The target was AttT protein, from Pseudomonadota.

Target sequence: MTIDYAILHATPTVQVYRNLRQAAGLSPKTLEAASRGLPNTLFAVQIIHDSEVVAMGRVIGDGGTFYQVVDIAVTPAHQGRGLGKKIMREIQAYLQLAVPPSGYVSLLADGEAYRLYQQFGFALTAPATVGMALKNTEGPHHLPGKLPQDLRQ
Starting binder sequence: DDEEKVREIKVLLNYLKKQGGYDPKKVLRIVITALKSGKSLEEVAEEAKKIFKGDFADVFVNIAYLAYALDEDEVIEILEKLLKKLQ

Computed backbone of the complex, before any changes:
């Protein structure tokens, strides 16, 4: 059985993005969050099959000091076919070219997904460094101002 | 290899057709013309923004990248053969 896939280096549309997260069982992102966040993507890869996007991956960050690998997702019908590895190979190639000395690349792995990422050089950092998260389920009550970049006045 | 790149080109041409309404033959002719004119991939990418709406310009650039990676001595023949097979 031959399955034709194509690699597309491009950020997914908001609709494709939200659909892929849902199909893959990832937590939902609101239209507002996706619309604001996707334009700030440093690198994205999508996998196309039969005129549909069936997998994605993204890299975000400031382009120098901190990078995060996010949104690694494969639709259930296409899981178990090495698409996660294909995505990570594209991301690895980007990171090798783009990340300067001292740039820090991280990710958060759900469950057993860390086994995939270890194949590409990611290592668990616990207990010396642990992940911490701030839960935000309500969103802002008002239009927040931009955070000041320098408050030393 | 060239056979794999041609398969990927076909997948992306069909994606542009189904999702963007772009005629695969016209898209492929744009790539062939760019190659014959000696345009760089950078020049092709800039022109794509005028021809393709929104994110579909990126899809076209990915097709062009694959085509530009085909064997230099055979690329036009390969793409012309593909063009004849499209409806």
């Amino acid at each position: 059985m031959t399955i034709d896939y194509a690699i597309l280096h491009a950020t997914p549309t908001v609709q494709v993005y939200r659909n892929l997260r849902q199909a893959a069982g990832l937590s939902p992102k609101t239209l507002e969050a996706a619309s604001r966040g996707l334009p700030n993507t440093l690198f994205a890869v999508q996998i196309i099959h039969d005129s549909e996007v069936v997998a994605m991956g993204r890299v975000i960050g400031d382009g120098g000091t901190f990078y995060q690998v996010v949104d690694i997702a494969v639709t259930p019908a296409h899981q178990g076919r090495g698409l996660g590895k294909k995505i990570m190979r594209e991301i690895q190639a980007y990171l090798q070219l783009a990340v300067p000395p001292s740039g820090y690349v991280s990710l958060l792995a759900d469950g057993e997904a860390y086994r995939l990422y270890q194949q590409f050089g990611f290592a668990l950092t616990a207990p010396a460094t642990v992940g911490m998260a701030l839960k935000n389920t309500e969103g802002p009550h008002h239009l927040p101002g931009k955070l000041p970049q320098d408050l030393r006045q | 290899d060239d056979e794999e790149k041609v398969r990927e080109i076909k997948v992306l041409l069909n994606y542009l057709k189904k999702q963007g309404g772009y005629d695969p033959k016209k898209v492929l002719r744009i790539v062939i013309t760019a190659l014959k004119s000696g345009k760089s991939l950078e020049e092709v990418a800039e022109e794509a923004k005028k021809i393709f709406k929104g994110d579909f310009a990126d899809v076209f650039v990915n097709i062009a990248y694959l085509a530009y990676a085909l064997d230099e001595d055979e690329v036009i023949e390969i793409l012309e053969k593909l063009l004849k097979k499209l409806q």

The structures, contacts and binding effects below are plausible, but all of them were computed and none was measured.

## Trial 1: N14Q, Q19K, L70M

N14 and Q19 sat on the binder's helix 1, facing the target's S51. N14 hydrogen-bonded to S51 through both its backbone and its side chain, and Q19's side chain bonded to the S51 backbone. L70, in a loop, had no steady target contact. Under these three replacements, binding to the target was predicted to be better, and all three were carried forward. Q14 now only grazed S51, while K19 formed a salt bridge with the target's E52, and the binder's E8 gained a hydrogen bond to the I7 backbone. M70 still touched nothing steadily. The likely gain was K19's positive charge meeting E52's negative one, though the three were not tested apart.

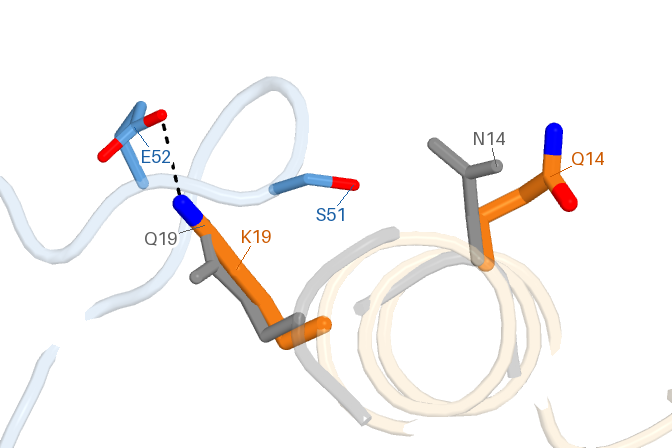
Close-up of N14Q and Q19K near target residues S51 and E52, with the old side chains gray, the new ones orange and the target's residues blue. Dashes in these pictures mark polar contacts in a single prediction; a bond that most other predictions lack is treated as absent in the text.

## Trial 2: K18T, V59M, N62W

K18, on helix 1, lay against S51. V59 and N62, on helix 4, both rested on the target's L8; N62 also touched H9 and hydrogen-bonded to its backbone. My guess, from the prediction, was that this trio weakened binding by a wide margin, so the running best stayed. T18 kept S51 and added a hydrogen bond to it, M59 kept L8, and W62 reached I7, L8 and H9 with a bond to the I7 backbone. The binder's D58, however, lost its contact with A10. The added contacts did not explain the drop; tryptophan's bulk may have cost more than it brought.

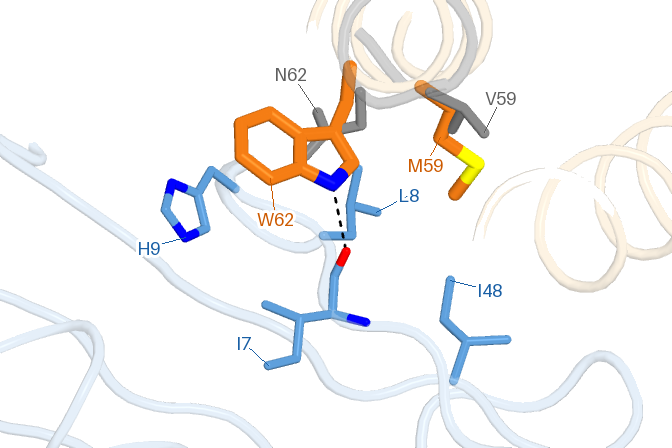
Close-up of V59M and N62W near target residues I7, L8, H9 and I48.

## Trial 3: Q14N, V59Y

Q14 only grazed S51, and V59 sat against L8. This candidate put back the original N14 and set a larger aromatic ring at 59. In the event of both replacements, predicted affinity for the target would probably decrease, and steeply; neither was kept. The model could not place this complex reliably, so there were no new contacts to read. Since N14 had already served in the starting design, Y59's size was the likelier problem, though the pair was not separated.

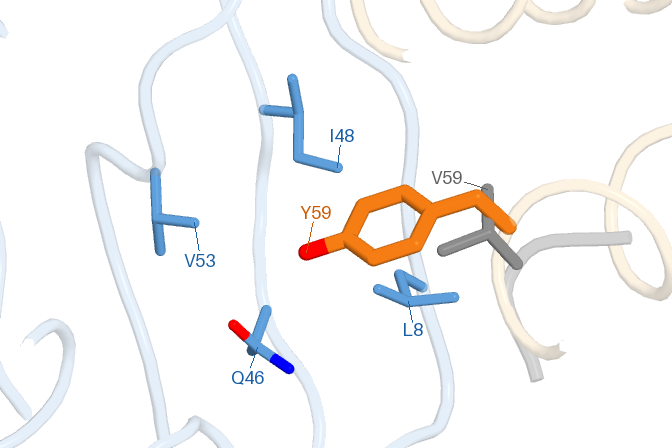
Close-up of V59Y near target residues L8, Q46, I48 and V53.

## Trial 4: K5I, D58Q

K5, on helix 1, had no steady target contact. D58, on helix 4, lay against A10. Together K5I and D58Q appeared detrimental to predicted binding, a plain loss rather than a large one, and the running best stood. Q58 kept A10 and gained a side-chain hydrogen bond to the H9 backbone, while N62 picked up one to the I7 backbone. I5 still touched nothing. The contacts did not explain the result; the trade of a charged lysine for a greasy isoleucine away from the interface was one suspect.

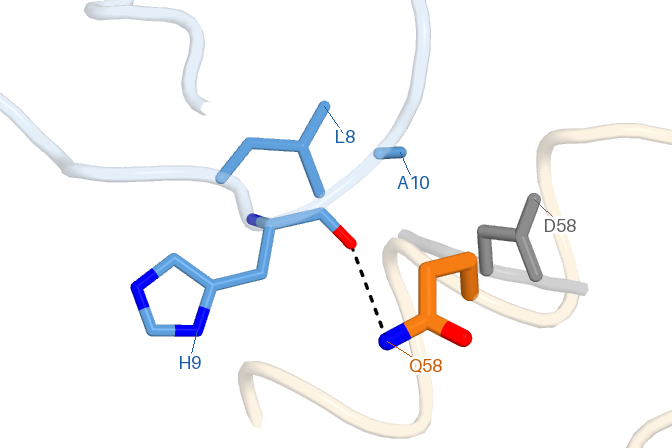
Close-up of D58Q near target residues L8, H9 and A10.

## Trial 5: L12W, D55N

L12, on helix 1, packed against the target's A6. D55, on helix 4, made only slight contact with T13. With L12W and D55N, the binder was predicted to be much looser than the running best, which was left unchanged. No trustworthy arrangement of the two chains came out, so the new contacts were unknown. Tryptophan is far larger than leucine and may not have fitted beside A6.

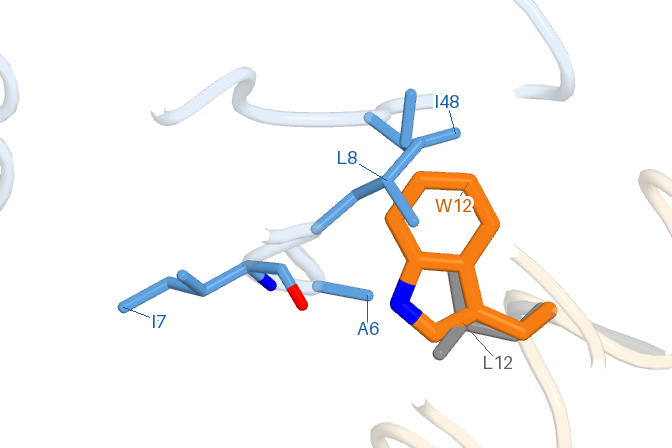
Close-up of L12W near target residues A6, I7, L8 and I48, with the variant laid onto the earlier design's pose.

## Trial 6: E8R, K18Q

E8, on helix 1, touched A6 and hydrogen-bonded through its side chain to the I7 backbone. K18 leaned on S51. Carrying E8R and K18Q, the binder was, in relation to the running best, predicted to be severely impaired in binding, and both were dropped. R8 still touched A6 but lost the bond to I7; Q18 kept S51. The likeliest reason was that lost bond, along with the reversal of charge at position 8.

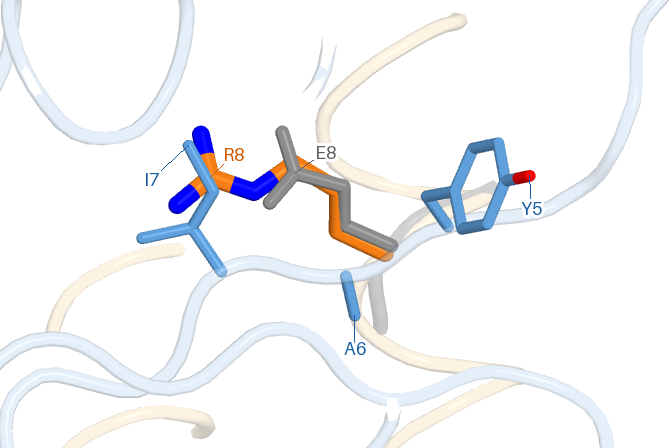
Close-up of E8R near target residues Y5, A6 and I7.

## Trial 7: N62M, Y65R

N62 touched L8 and H9 and held the H9 backbone by a hydrogen bond. Y65, one helical turn further along helix 4, had no steady contact. Under N62M and Y65R, binding to the target was predicted to be better, and both replacements joined the running best. M62 gave up the bond but spread over I7, L8 and H9, R65 hydrogen-bonded to H9, and the binder's R7 came up against D4. A greasy, flexible side chain probably suited I7 and L8 better than a polar one, though R65 may have deserved part of the credit.

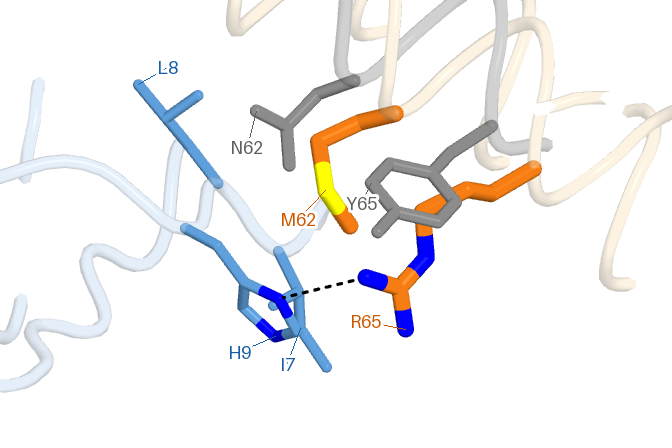
Close-up of N62M and Y65R near target residues I7, L8 and H9.

## Trial 8: L12F, Y15F, R65G

L12 packed against A6, Y15 on the same helix lay over I48 and S51, and R65 hydrogen-bonded to H9. My guess, again from the prediction, was that this set weakened binding by a large amount; none of it was kept. The complex had no dependable predicted pose. Glycine has no side chain with which to replace R65's bond, which was a probable part of the loss, but the two phenylalanines could not be cleared.

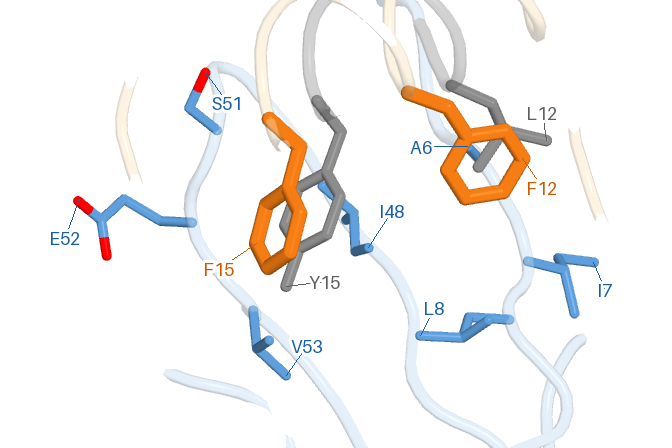
Close-up of L12F and Y15F near target residues A6, I7, L8, I48, S51, E52 and V53.

## Trial 9: R7M, L12R

R7, on helix 1, lay against the target's D4, and L12 against A6. In the event of R7M and L12R, predicted affinity would probably decrease, again greatly, and the running best held. The new side chains could not be placed with any certainty. The swap took a positive charge away from acidic D4 and set one where a greasy side chain had met A6, a likely penalty on both counts.

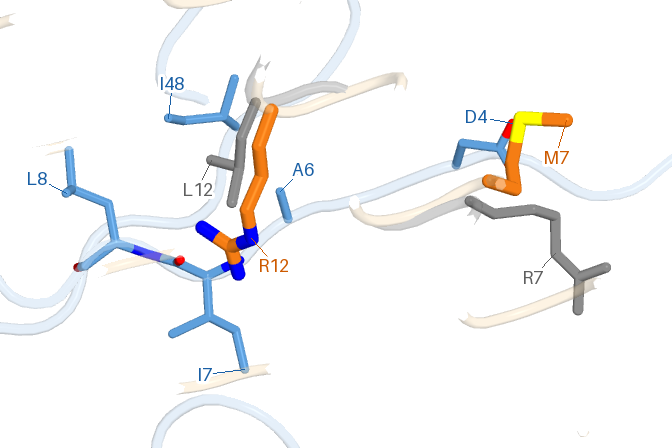
Close-up of R7M and L12R near target residues D4, A6, I7, L8 and I48, with the variant laid onto the earlier design's pose.

## Trial 10: E8Q, K18F, K19L

E8 touched A6 and bonded to the I7 backbone, K18 rested on S51, and K19 held its salt bridge with E52. The three replacements together appeared strongly detrimental to predicted binding, and none was carried forward. The modelled interface was too uncertain to show what replaced those contacts. Leucine has no charge to pair with E52, so the lost salt bridge was a likely contributor, as the loss of E8's charge may have been.

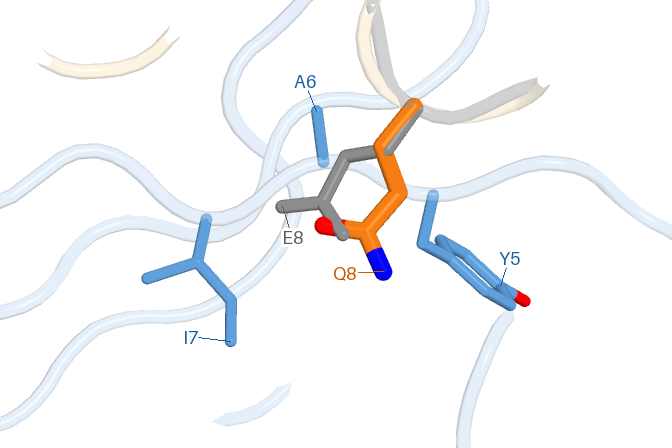
Close-up of E8Q near target residues Y5, A6 and I7, with the variant laid onto the earlier design's pose.

## Trial 11: D58H, M62L

D58 sat against A10, and M62 covered I7, L8 and H9. With D58H and M62L, the binder was predicted to be far looser than the running best, which stayed as it was. No firm pose emerged. Leucine is greasy too, so loss of hydrophobic character could not explain the result; methionine's longer, more flexible chain may have mattered, or H58 may have been at fault.

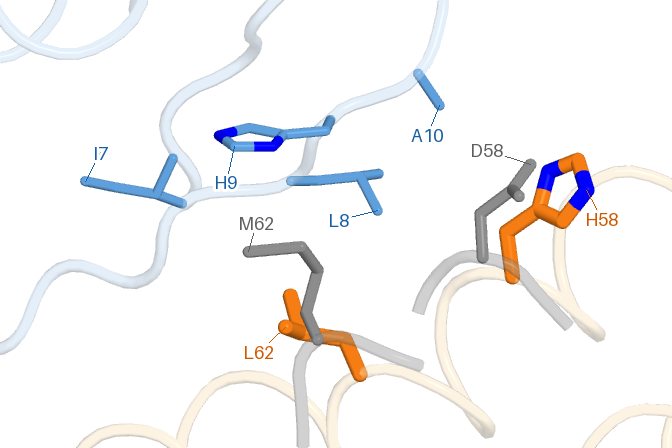
Close-up of D58H and M62L near target residues I7, L8, H9 and A10.

## Trial 12: R7H, K18N

R7 lay against D4, and K18 against S51. Carrying R7H and K18N, the binder was, in relation to the running best, predicted to be greatly impaired in binding, and neither was kept. N18 held S51 and added a hydrogen bond to it, but H7 made only marginal contact with D4. Histidine is smaller than arginine and mostly uncharged at neutral pH, so a weaker hold on D4 was the likely cause.

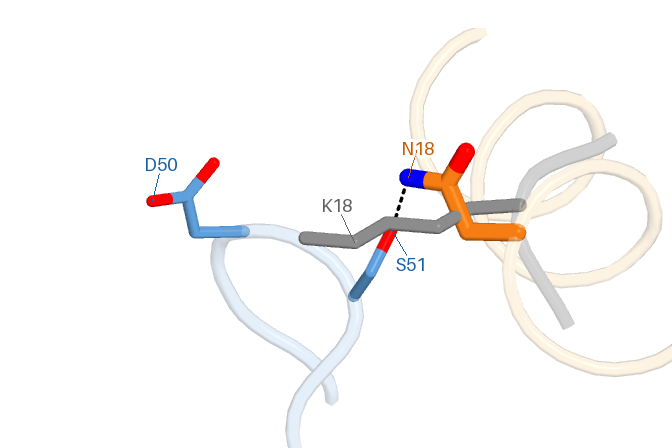
Close-up of K18N near target residues D50 and S51.

## Trial 13: K18E, D58Q

K18 rested on S51 and D58 on A10. This candidate retried D58Q, now without K5I and on a changed background. Under K18E and D58Q, binding to the target was predicted to be better, and both were carried forward. E18 kept S51 and hydrogen-bonded to it; Q58 touched L8 and A10 and bonded through its side chain to the H9 backbone. The added hydrogen bonds may have helped, but similar ones had appeared in losing candidates, so they were not a full explanation.

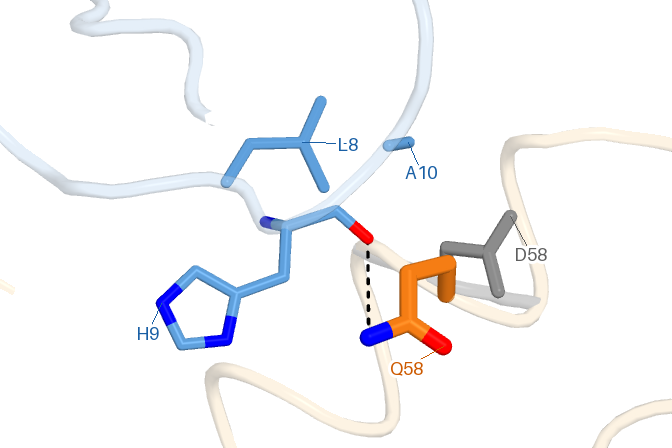
Close-up of D58Q near target residues L8, H9 and A10.

## Trial 14: M62N, R65Y

M62 covered I7, L8 and H9, and R65 hydrogen-bonded to H9. This pair restored the starting residues at both positions. My guess, on the computed evidence, was that it weakened binding badly, and the running best stayed. N62 bonded to the I7 backbone but packed only on L8, and Y65 had no steady contact. Elsewhere, R7 lost D4 and V11 lost Y5. The smaller greasy contact and the missing bond to H9 probably both counted.

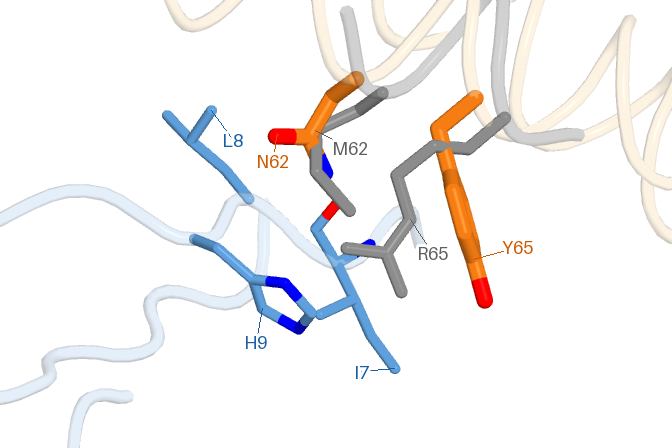
Close-up of M62N and R65Y near target residues I7, L8 and H9.

## Trial 15: E8D, M62V

E8 touched A6 and bonded to the I7 backbone; M62 covered I7, L8 and H9. In the event of E8D and M62V, predicted affinity would probably decrease by a large amount, and both were set aside. The pose could not be trusted. Both new side chains are shorter than the ones they replaced and may have reached the target less well.

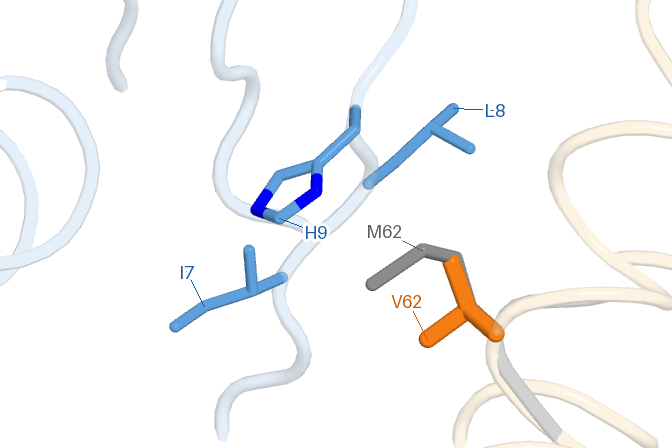
Close-up of M62V near target residues I7, L8 and H9, with the variant laid onto the earlier design's pose.

## Trial 16: L12W, Q58E

L12 packed against A6, while Q58 touched L8 and A10 and bonded to the H9 backbone. L12W and Q58E together appeared severely detrimental to predicted binding, and the running best was unchanged. The model settled on no clear arrangement. Tryptophan's bulk at 12 was again a plausible cause, with the new negative charge at 58 a second suspect.

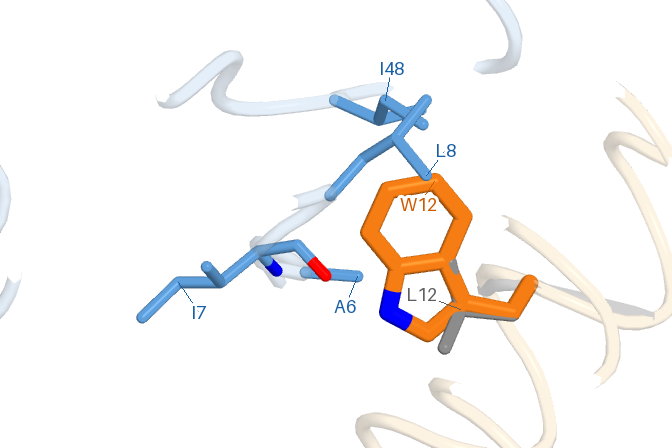
Close-up of L12W near target residues A6, I7, L8 and I48, with the variant laid onto the earlier design's pose.

## Trial 17: Y15S, D55N, M62Y

Y15 lay over I48 and S51, D55 only brushed T11, and M62 covered I7, L8 and H9. With all three replacements, the binder was predicted to be much looser than the running best, and none was kept. The new contacts could not be resolved. Serine is far too small to cover what tyrosine had covered, and a rigid ring at 62 may have fitted poorly.

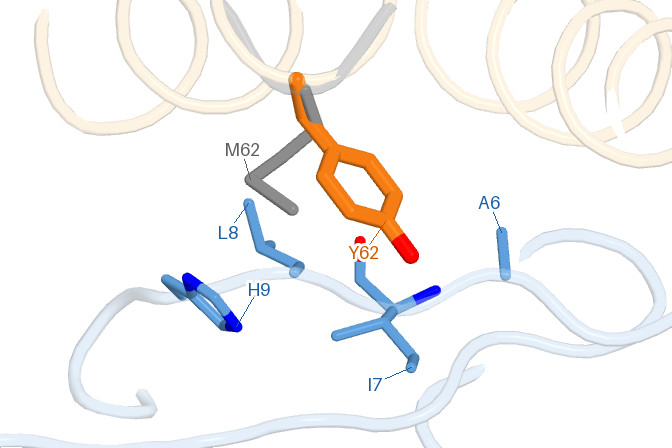
Close-up of M62Y near target residues A6, I7, L8 and H9, with the variant laid onto the earlier design's pose.

## Where the design stood

The best design overall was the candidate from trial 13, predicted to bind far better than the start. It carried N14Q, Q19K, L70M, N62M, Y65R, K18E and D58Q.

Final binder sequence: DDEEKVREIKVLLQYLKEKGGYDPKKVLRIVITALKSGKSLEEVAEEAKKIFKGDFAQVFVMIARLAYAMDEDEVIEILEKLLKKLQ

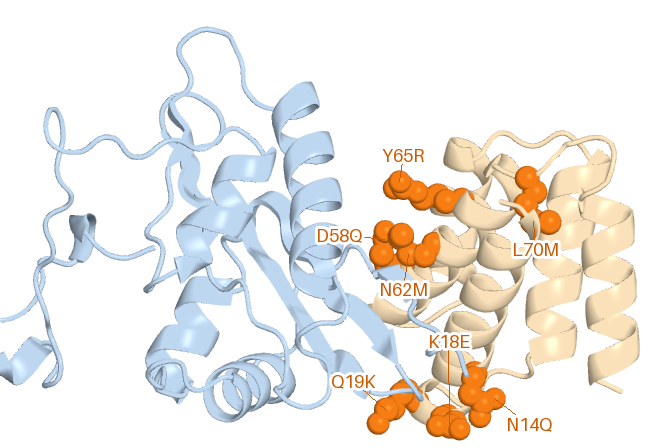
The whole final complex, with the target pale blue, the binder pale orange and the side chains that differ from the start shown as orange spheres.

## What this target wants from a binder

The predictions favored two helices working together. On helix 1, position 7 called for arginine, which formed a salt bridge with D4 in the final model; methionine and histidine both lost. Position 8 called for glutamate, since arginine, glutamine and aspartate all failed there. Position 12 favored leucine against A6, and tryptophan, phenylalanine and arginine were best avoided. Position 15 favored tyrosine over I48 and S51. Lysine at 19 suited acidic E52. Glutamate at 18 was in the best design, but charge alone did not explain it, and lysine had served there before.

On helix 4, position 62 wanted methionine: long, greasy and flexible against I7, L8 and H9. Polar, shorter, branched and aromatic side chains all lost there. Arginine at 65 favored a bond to H9, and glutamine at 58 was best supported beside H9 and A10, despite one losing candidate that also carried K5I. Valine at 59 was safer than methionine or tyrosine.

Nearly every lesson keeps a doubt, because the replacements always came in groups and no single one was isolated. What the predictions favor, in short, is charge matched to D4 and E52, a flexible greasy contact on I7 and L8, and no oversized ring against A6.